# Nanobody substitutions against ribosome hibernation promoting factor

The target is ribosome hibernation promoting factor from Opitutaceae: MTPEIAPEVLDQKLIISGIHLDLTDGMKQHVREKVSKLLRHEPHIVRVRVTIEYHQTKSNHGQFTAKGQIEIQGPDVVSGESADDAYAAIDKLVSELDRGLRKRSTNRMSKRDKPRSIDLDAELPKVD

The starting nanobody, numbered sequentially along its chain: QVQLVESGGGLVQAGGSLRLSCAASGFTFRVSETHWYRQAPGKEREWVAAITGRSGYTHYADSVKGRFTISRDNAKNTVYLQMNSLKPEDTAVYYCNVLRPIGPGRFKQYWGQGTQVTVSS

This is the structural model for those sequences.
Amino acid sequence: MTPEIAPEVLDQKLIISGIHLDLTDGMKQHVREKVSKLLRHEPHIVRVRVTIEYHQTKSNHGQFTAKGQIEIQGPDVVSGESADDAYAAIDKLVSELDRGLRKRSTNRMSKRDKPRSIDLDAELPKVD
Amino acid sequence: QVQLVESGGGLVQAGGSLRLSCAASGFTFRVSETHWYRQAPGKEREWVAAITGRSGYTHYADSVKGRFTISRDNAKNTVYLQMNSLKPEDTAVYYCNVLRPIGPGRFKQYWGQGTQVTVSS
């Protein structure tokens, strides 16, 4: 059973930043709640970096991109998701990061009798 | 210029309901992302819910999901928070917060004075 993550540990492991976007307390709290659940289920995570970026489209509609990088033993788990609002982008991002974490866990559990598989989610560039 | 007035707070028994209102002047909610926050005595301010501008998507903190509903009436230029199945833990001053766009990806925040919600056991 995985121990609950203390708020102080969450603050040390989670880095939230905005690019061309003033982050609100609501956005920060939303990220913290979603990432806290990831940390409870995968305690080997060293750090999570979440960047939220706003893009102005030519149709005067804004678009938000949430990019995440999970530092963990082995290749980082990386994803980027876009949506019409920041909260939806965050939800999609965390869902994809969780999926990436689960793929790594499955691959490690199955290594005994199978060829080493390549984690396609880990092939994304580290430099953005 | 921009003014936000919350109303609808009060004393209610656990299990009861209240509907908070946030009426705005000096801007239009239709394009402004709006939040509800709350602050209980001795605690840090807590985000509760959001409704996005043009798209009108709604989002909630886990602690209120399924019990609270944020909505917007553009004709009345008012945002609401319907609070059902209230618990003593919901006791707080509730604040309306509006993000008014001032440029690409940039917002100015506006706050109301708050409305007290007290839930008795």

All structures and outcomes here are computed, with binding judged by a predicted score rather than by experiment.

## The CDR3 loop and position 57

Problem: How does the starting binder respond to G to E at position 105, in CDR3?

Solution: The candidate is inferior by the score, so the starting design remains the template for further substitutions. Neither can be placed reliably on the target, leaving no contacts to explain the difference.

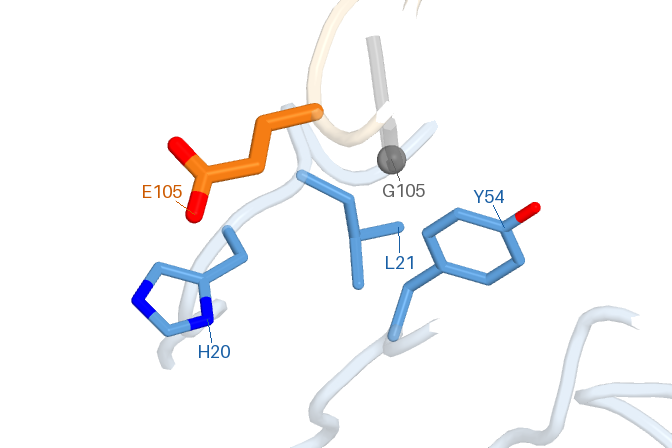
G to E at position 105 near target H20, L21 and Y54, with the old residue gray, the new one orange and the target's blue. Each close-up shows one of several predicted models, with close polar atoms joined by dashes; a bond that most other predictions lack is treated as absent in the text.

Problem: What follows from two CDR3 substitutions, P to D at position 104 and F to H at position 107?

Solution: The pair is predicted to stabilize the complex and enters the template. A credible binding arrangement now emerges, with binder D104 grazing target H20, Y54 and Q56, and binder H107 brushing target D22, T24 and M27. Histidine may suit this largely polar patch better than phenylalanine, but neither substitution is tested alone.

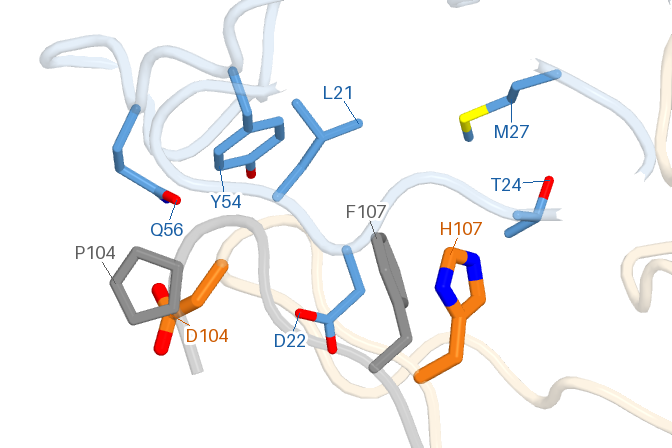
P to D at position 104 and F to H at position 107, with target L21, D22, T24, M27, Y54 and Q56.

Problem: How does Y to S at position 57, in CDR2, fare alongside D to P at position 104?

Solution: By the score it is inferior, and the template stands. Binder Y57 rests against target H30 and Y87 and hydrogen-bonds to D91, whereas the small serine only bonds to target D85. The proline settles against target Y54, and binder D62 meets target E33. However, binder E33 loses its hold on target T24, and binder Y37 its hydrogen bond to target D25. These losses plausibly outweigh the gains.

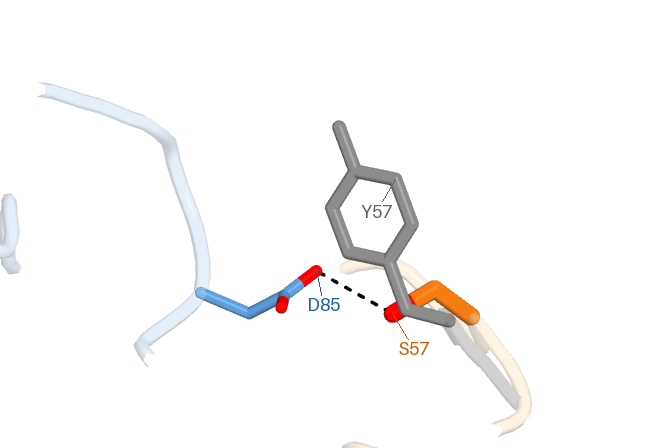
Y to S at position 57 beside target D85, with the old binder laid onto the new pose.

Problem: What does D to G at position 104 do on its own?

Solution: It is superior by the score and is carried forward. Glycine keeps only faint contact with target H20 and Y54, but binder H107 gains a backbone hydrogen bond to target D22. The aspartate seems dispensable, and glycine's flexibility may let the loop align its backbone with the target.

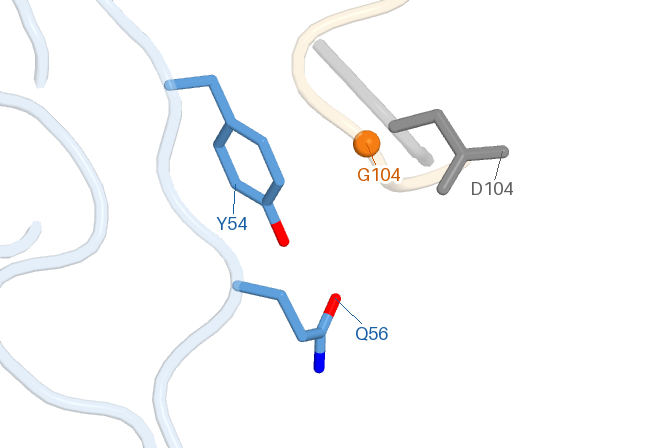
D to G at position 104, with target Y54 and Q56.

## CDR1, CDR2 and the target surface around T24 and Y87

Problem: What happens with E to Q at position 33, in CDR1, plus H to L at position 107?

Solution: The candidate is predicted to destabilize the complex greatly and is set aside. In the template, binder E33 hydrogen-bonds to target T24, Y87 and the backbone of G26. The candidate docks differently, its Q33 against target F64 and its L107 among target L21, Y54 and F64. Losing the carboxylate may loosen a polar anchor while leucine favors a greasier patch, though the two effects cannot be separated.

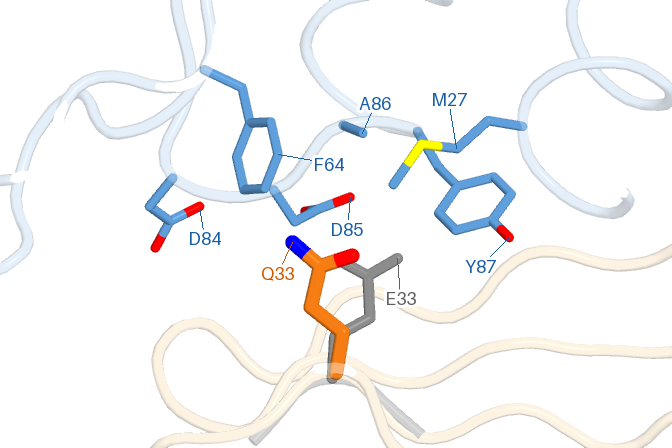
E to Q at position 33, with target M27, F64, D84, D85, A86 and Y87 and the old binder laid onto the new pose.

Problem: How do R to S at position 30, in CDR1, and T to I at position 52, in CDR2, compare with the template?

Solution: Together they are superior by the score, and both are kept. Binder position 30 has no consistent target contact with either residue. Position 52 leans on target Y87 before and after, while binder Y57 leaves that ring. Isoleucine may offer the ring a better nonpolar surface, but the contacts do not show which substitution matters.

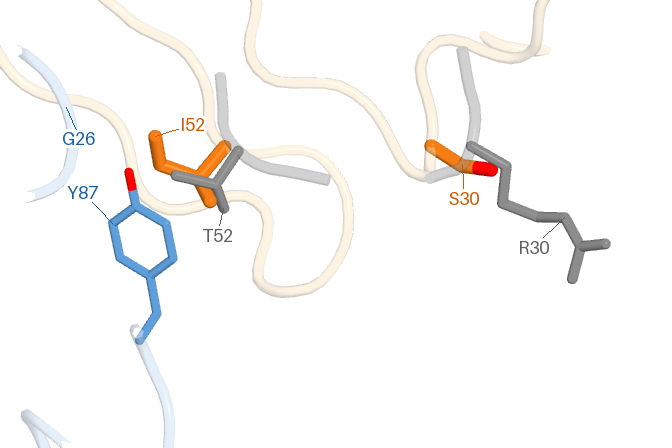
T to I at position 52 and R to S at position 30, with target G26 and Y87.

Problem: What is the effect of H to Y at position 35, in CDR1, with T to R at position 58, in CDR2?

Solution: A large destabilization is predicted, and neither is retained. Like the histidine, binder Y35 lies against target D25, and it adds packing and a hydrogen bond at the backbone of target G26. Binder R58 loses threonine's slight contact with target E33. Binder I52 and Y57 gain contact with target G26 and Y87, respectively. These mostly added contacts do not explain the result.

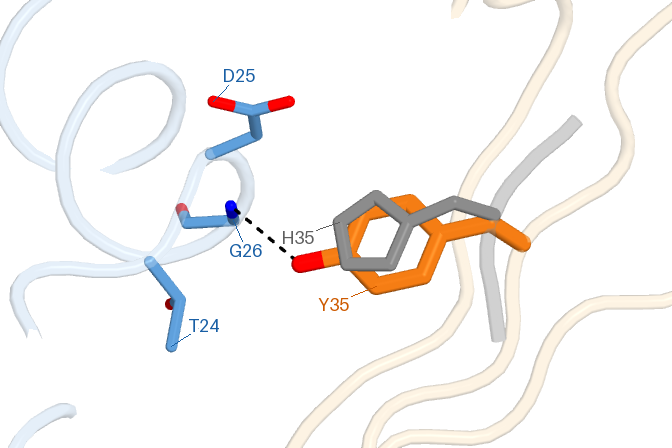
H to Y at position 35, with target T24, D25 and G26.

## CDR2 and the helix bearing target H30

Problem: How does a candidate with R to T at position 54 and Y to L at position 57 perform?

Solution: It is predicted to stabilize the complex and becomes the template. Binder position 54 has no lasting target contact in either form. Leucine preserves the packing against target H30 while giving up tyrosine's contact and hydrogen bond with target D91, and binder D62 gains a salt bridge to target R32. Nonpolar bulk thus appears sufficient at 57, although either substitution could account for the gain.

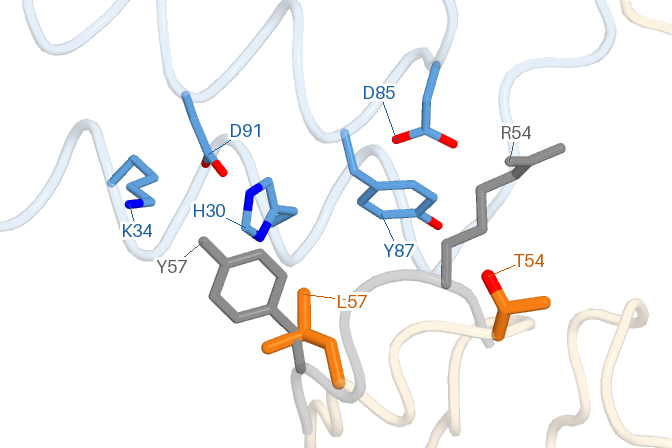
Y to L at position 57 and R to T at position 54, with target H30, K34, D85, Y87 and D91.

Problem: What comes of V to T at position 31, in CDR1, together with L to S at position 57?

Solution: The result is far inferior by the score, leaving the template unchanged. Neither residue at binder position 31 engages the target steadily, and serine at 57 no longer reaches target H30. That lost packing is the likelier cause, though an effect of position 31 on loop shape remains possible.

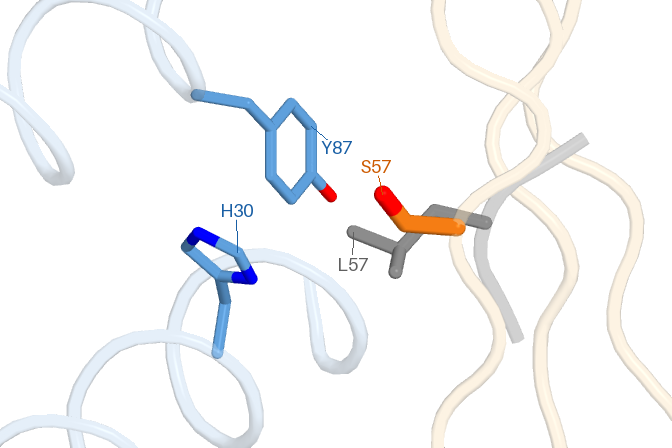
L to S at position 57, with target H30 and Y87.

Problem: What if L to S at position 57 is paired with R to H at position 106, in CDR3?

Solution: This pairing is predicted to destabilize the complex strongly and is dropped. Serine trades target H30 for a glancing contact with target D85, and binder R106's salt bridge to target D22 becomes a hydrogen bond from the mostly neutral histidine. The binder shifts: its H35 meets target Y87 and its Y37 engages target D25 and G26, but its E33 loses target T24 and Y87. Weakening two separate holds may allow this slippage.

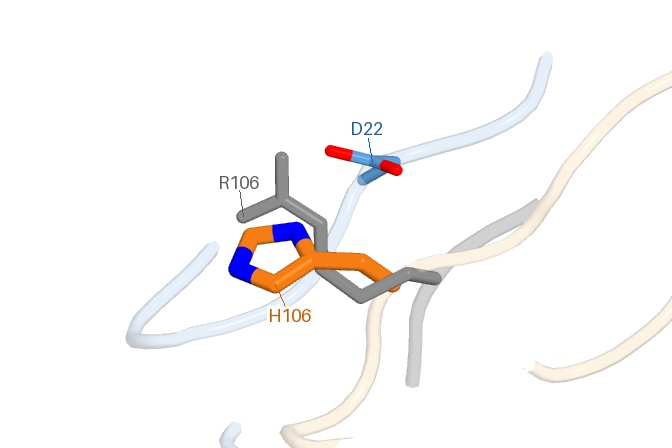
R to H at position 106, beside target D22.

## The three loops along target residues 20 to 34

Problem: How does the template respond to E to K at position 33 and H to F at position 107?

Solution: The candidate is far inferior by the score and is discarded. No dependable docking remains, whereas the template bonds through E33 to target T24 and Y87, and through H107 to target D22. Lysine reverses the charge and cannot accept hydrogen bonds as glutamate does, a plausible cause, but phenylalanine may also contribute.

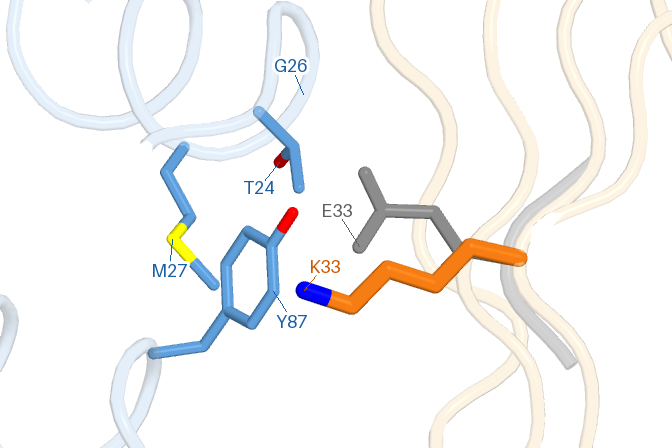
E to K at position 33, with target T24, G26, M27 and Y87 and the candidate laid onto the template's pose.

Problem: What does H to R at position 35 do alone?

Solution: It is predicted to destabilize the complex severely, so histidine stays. Binder H35 sits against target D25, and although arginine could in principle pair with that acid, the candidate has no reliable placement. Since the tyrosine candidate also fares poorly, the site may lack room for larger side chains.

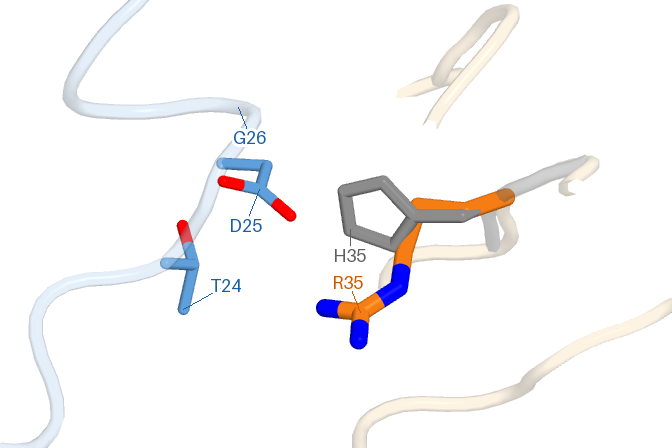
H to R at position 35, with target T24, D25 and G26 and the candidate laid onto the template's pose.

Problem: What results from L to E at position 57 plus L to Y at position 99, in CDR3?

Solution: By the score the candidate is far inferior, and both leucines remain. Glutamate forms a salt bridge with target K34 but abandons target H30 and brings its negative charge near target D91. Binder position 99 contacts target T24 either way, while binder D62 parts from target P7. Repulsion and lost packing may outweigh the new bridge, with tyrosine's share unresolved.

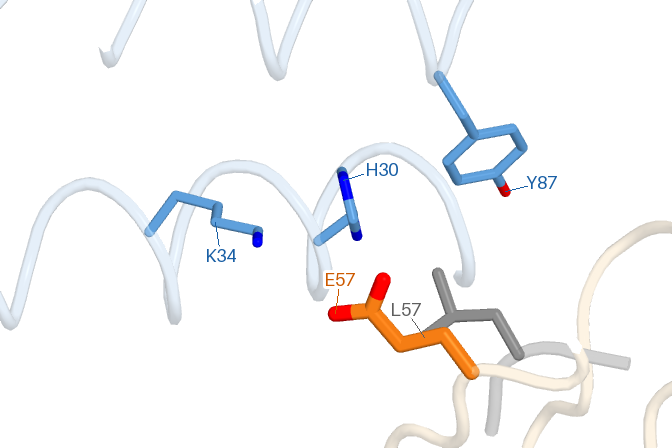
L to E at position 57, with target H30, K34 and Y87.

Problem: How do I to Y at position 52 and G to D at position 105 fare together?

Solution: The prediction is a much less stable complex, and the template holds. Its I52 contacts target Y87 and its G105 bonds backbone to backbone with target D22, while the candidate cannot be positioned with confidence. Glutamate at 105 is unfavorable even alone, suggesting that this position needs glycine's freedom or dislikes acids, though the bulky tyrosine may matter too.

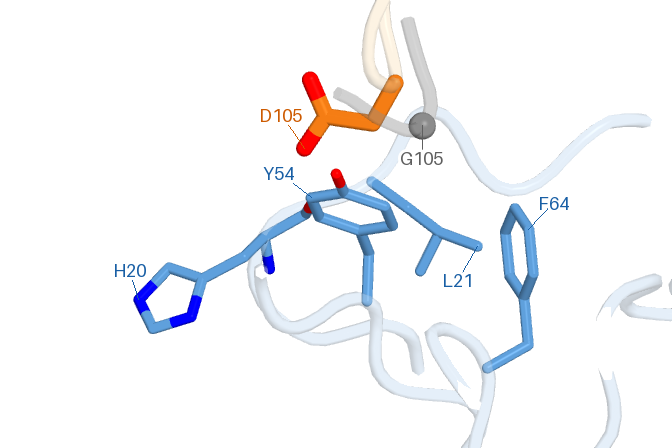
G to D at position 105, with target H20, L21, Y54 and F64 and the candidate laid onto the template's pose.

Problem: What happens when I to Y at position 52 accompanies G to R at position 104?

Solution: This candidate is far inferior by the score and is not adopted. Tyrosine keeps contact with target Y87 and adds D85, while arginine, like glycine, only skims target H20 and Y54, now with L21. Binder Y37 gains packing against target D25, but binder D62 loses target P7 and its salt bridge to R32. Either larger residue might nudge the framework out of place.

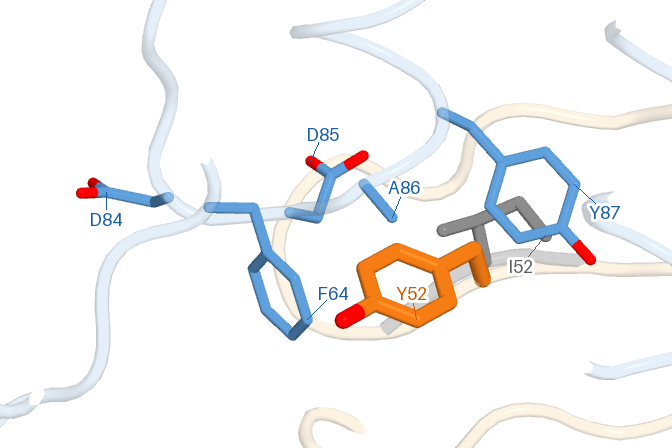
I to Y at position 52, with target F64, D84, D85, A86 and Y87 and the old binder laid onto the new pose.

## The whole interface

The best design, far superior to the start by the score and confidently modelled on the target, carries S30, I52, T54, L57, G104 and H107: QVQLVESGGGLVQAGGSLRLSCAASGFTFSVSETHWYRQAPGKEREWVAAIIGTSGLTHYADSVKGRFTISRDNAKNTVYLQMNSLKPEDTAVYYCNVLRPIGGGRHKQYWGQGTQVTVSS

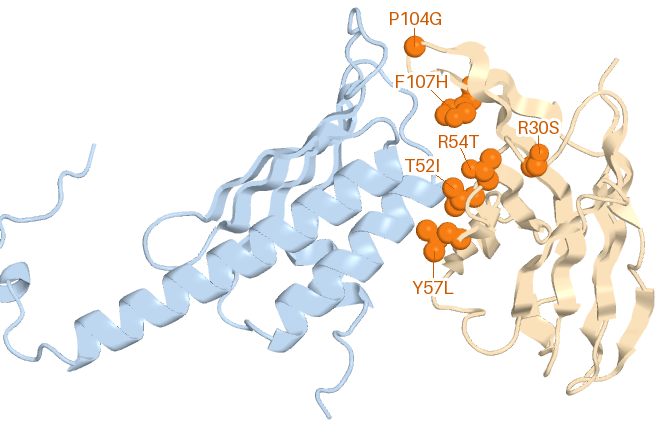
The final complex, with the target pale blue, the binder pale orange and side chains that differ from the start as orange spheres.

The predictions favor a binder that grips target D22 through backbone hydrogen bonds at G105 and H107 and a salt bridge from R106, with a flexible glycine at 104. They favor an acidic binder E33 bonding to target T24 and Y87, a compact H35 against target D25, and medium-sized nonpolar residues at 52, 57 and 99 against target Y87, H30 and T24, respectively.

Positions left unvaried also carry the modelled interface. Binder Y37, W47, H59 and Y60 supply packing and hydrogen bonds along the target helix from D25 to E33, while binder D62 and K65 form salt bridges with target R32 and E33.

The predictions argue most directly against arginine at binder position 35, aspartate at 104 and glutamate at 105. With less certainty, because the substitutions come in pairs, they disfavor replacing binder E33, R106 or H107, placing tyrosine at 35 or 52, and putting serine or glutamate at 57.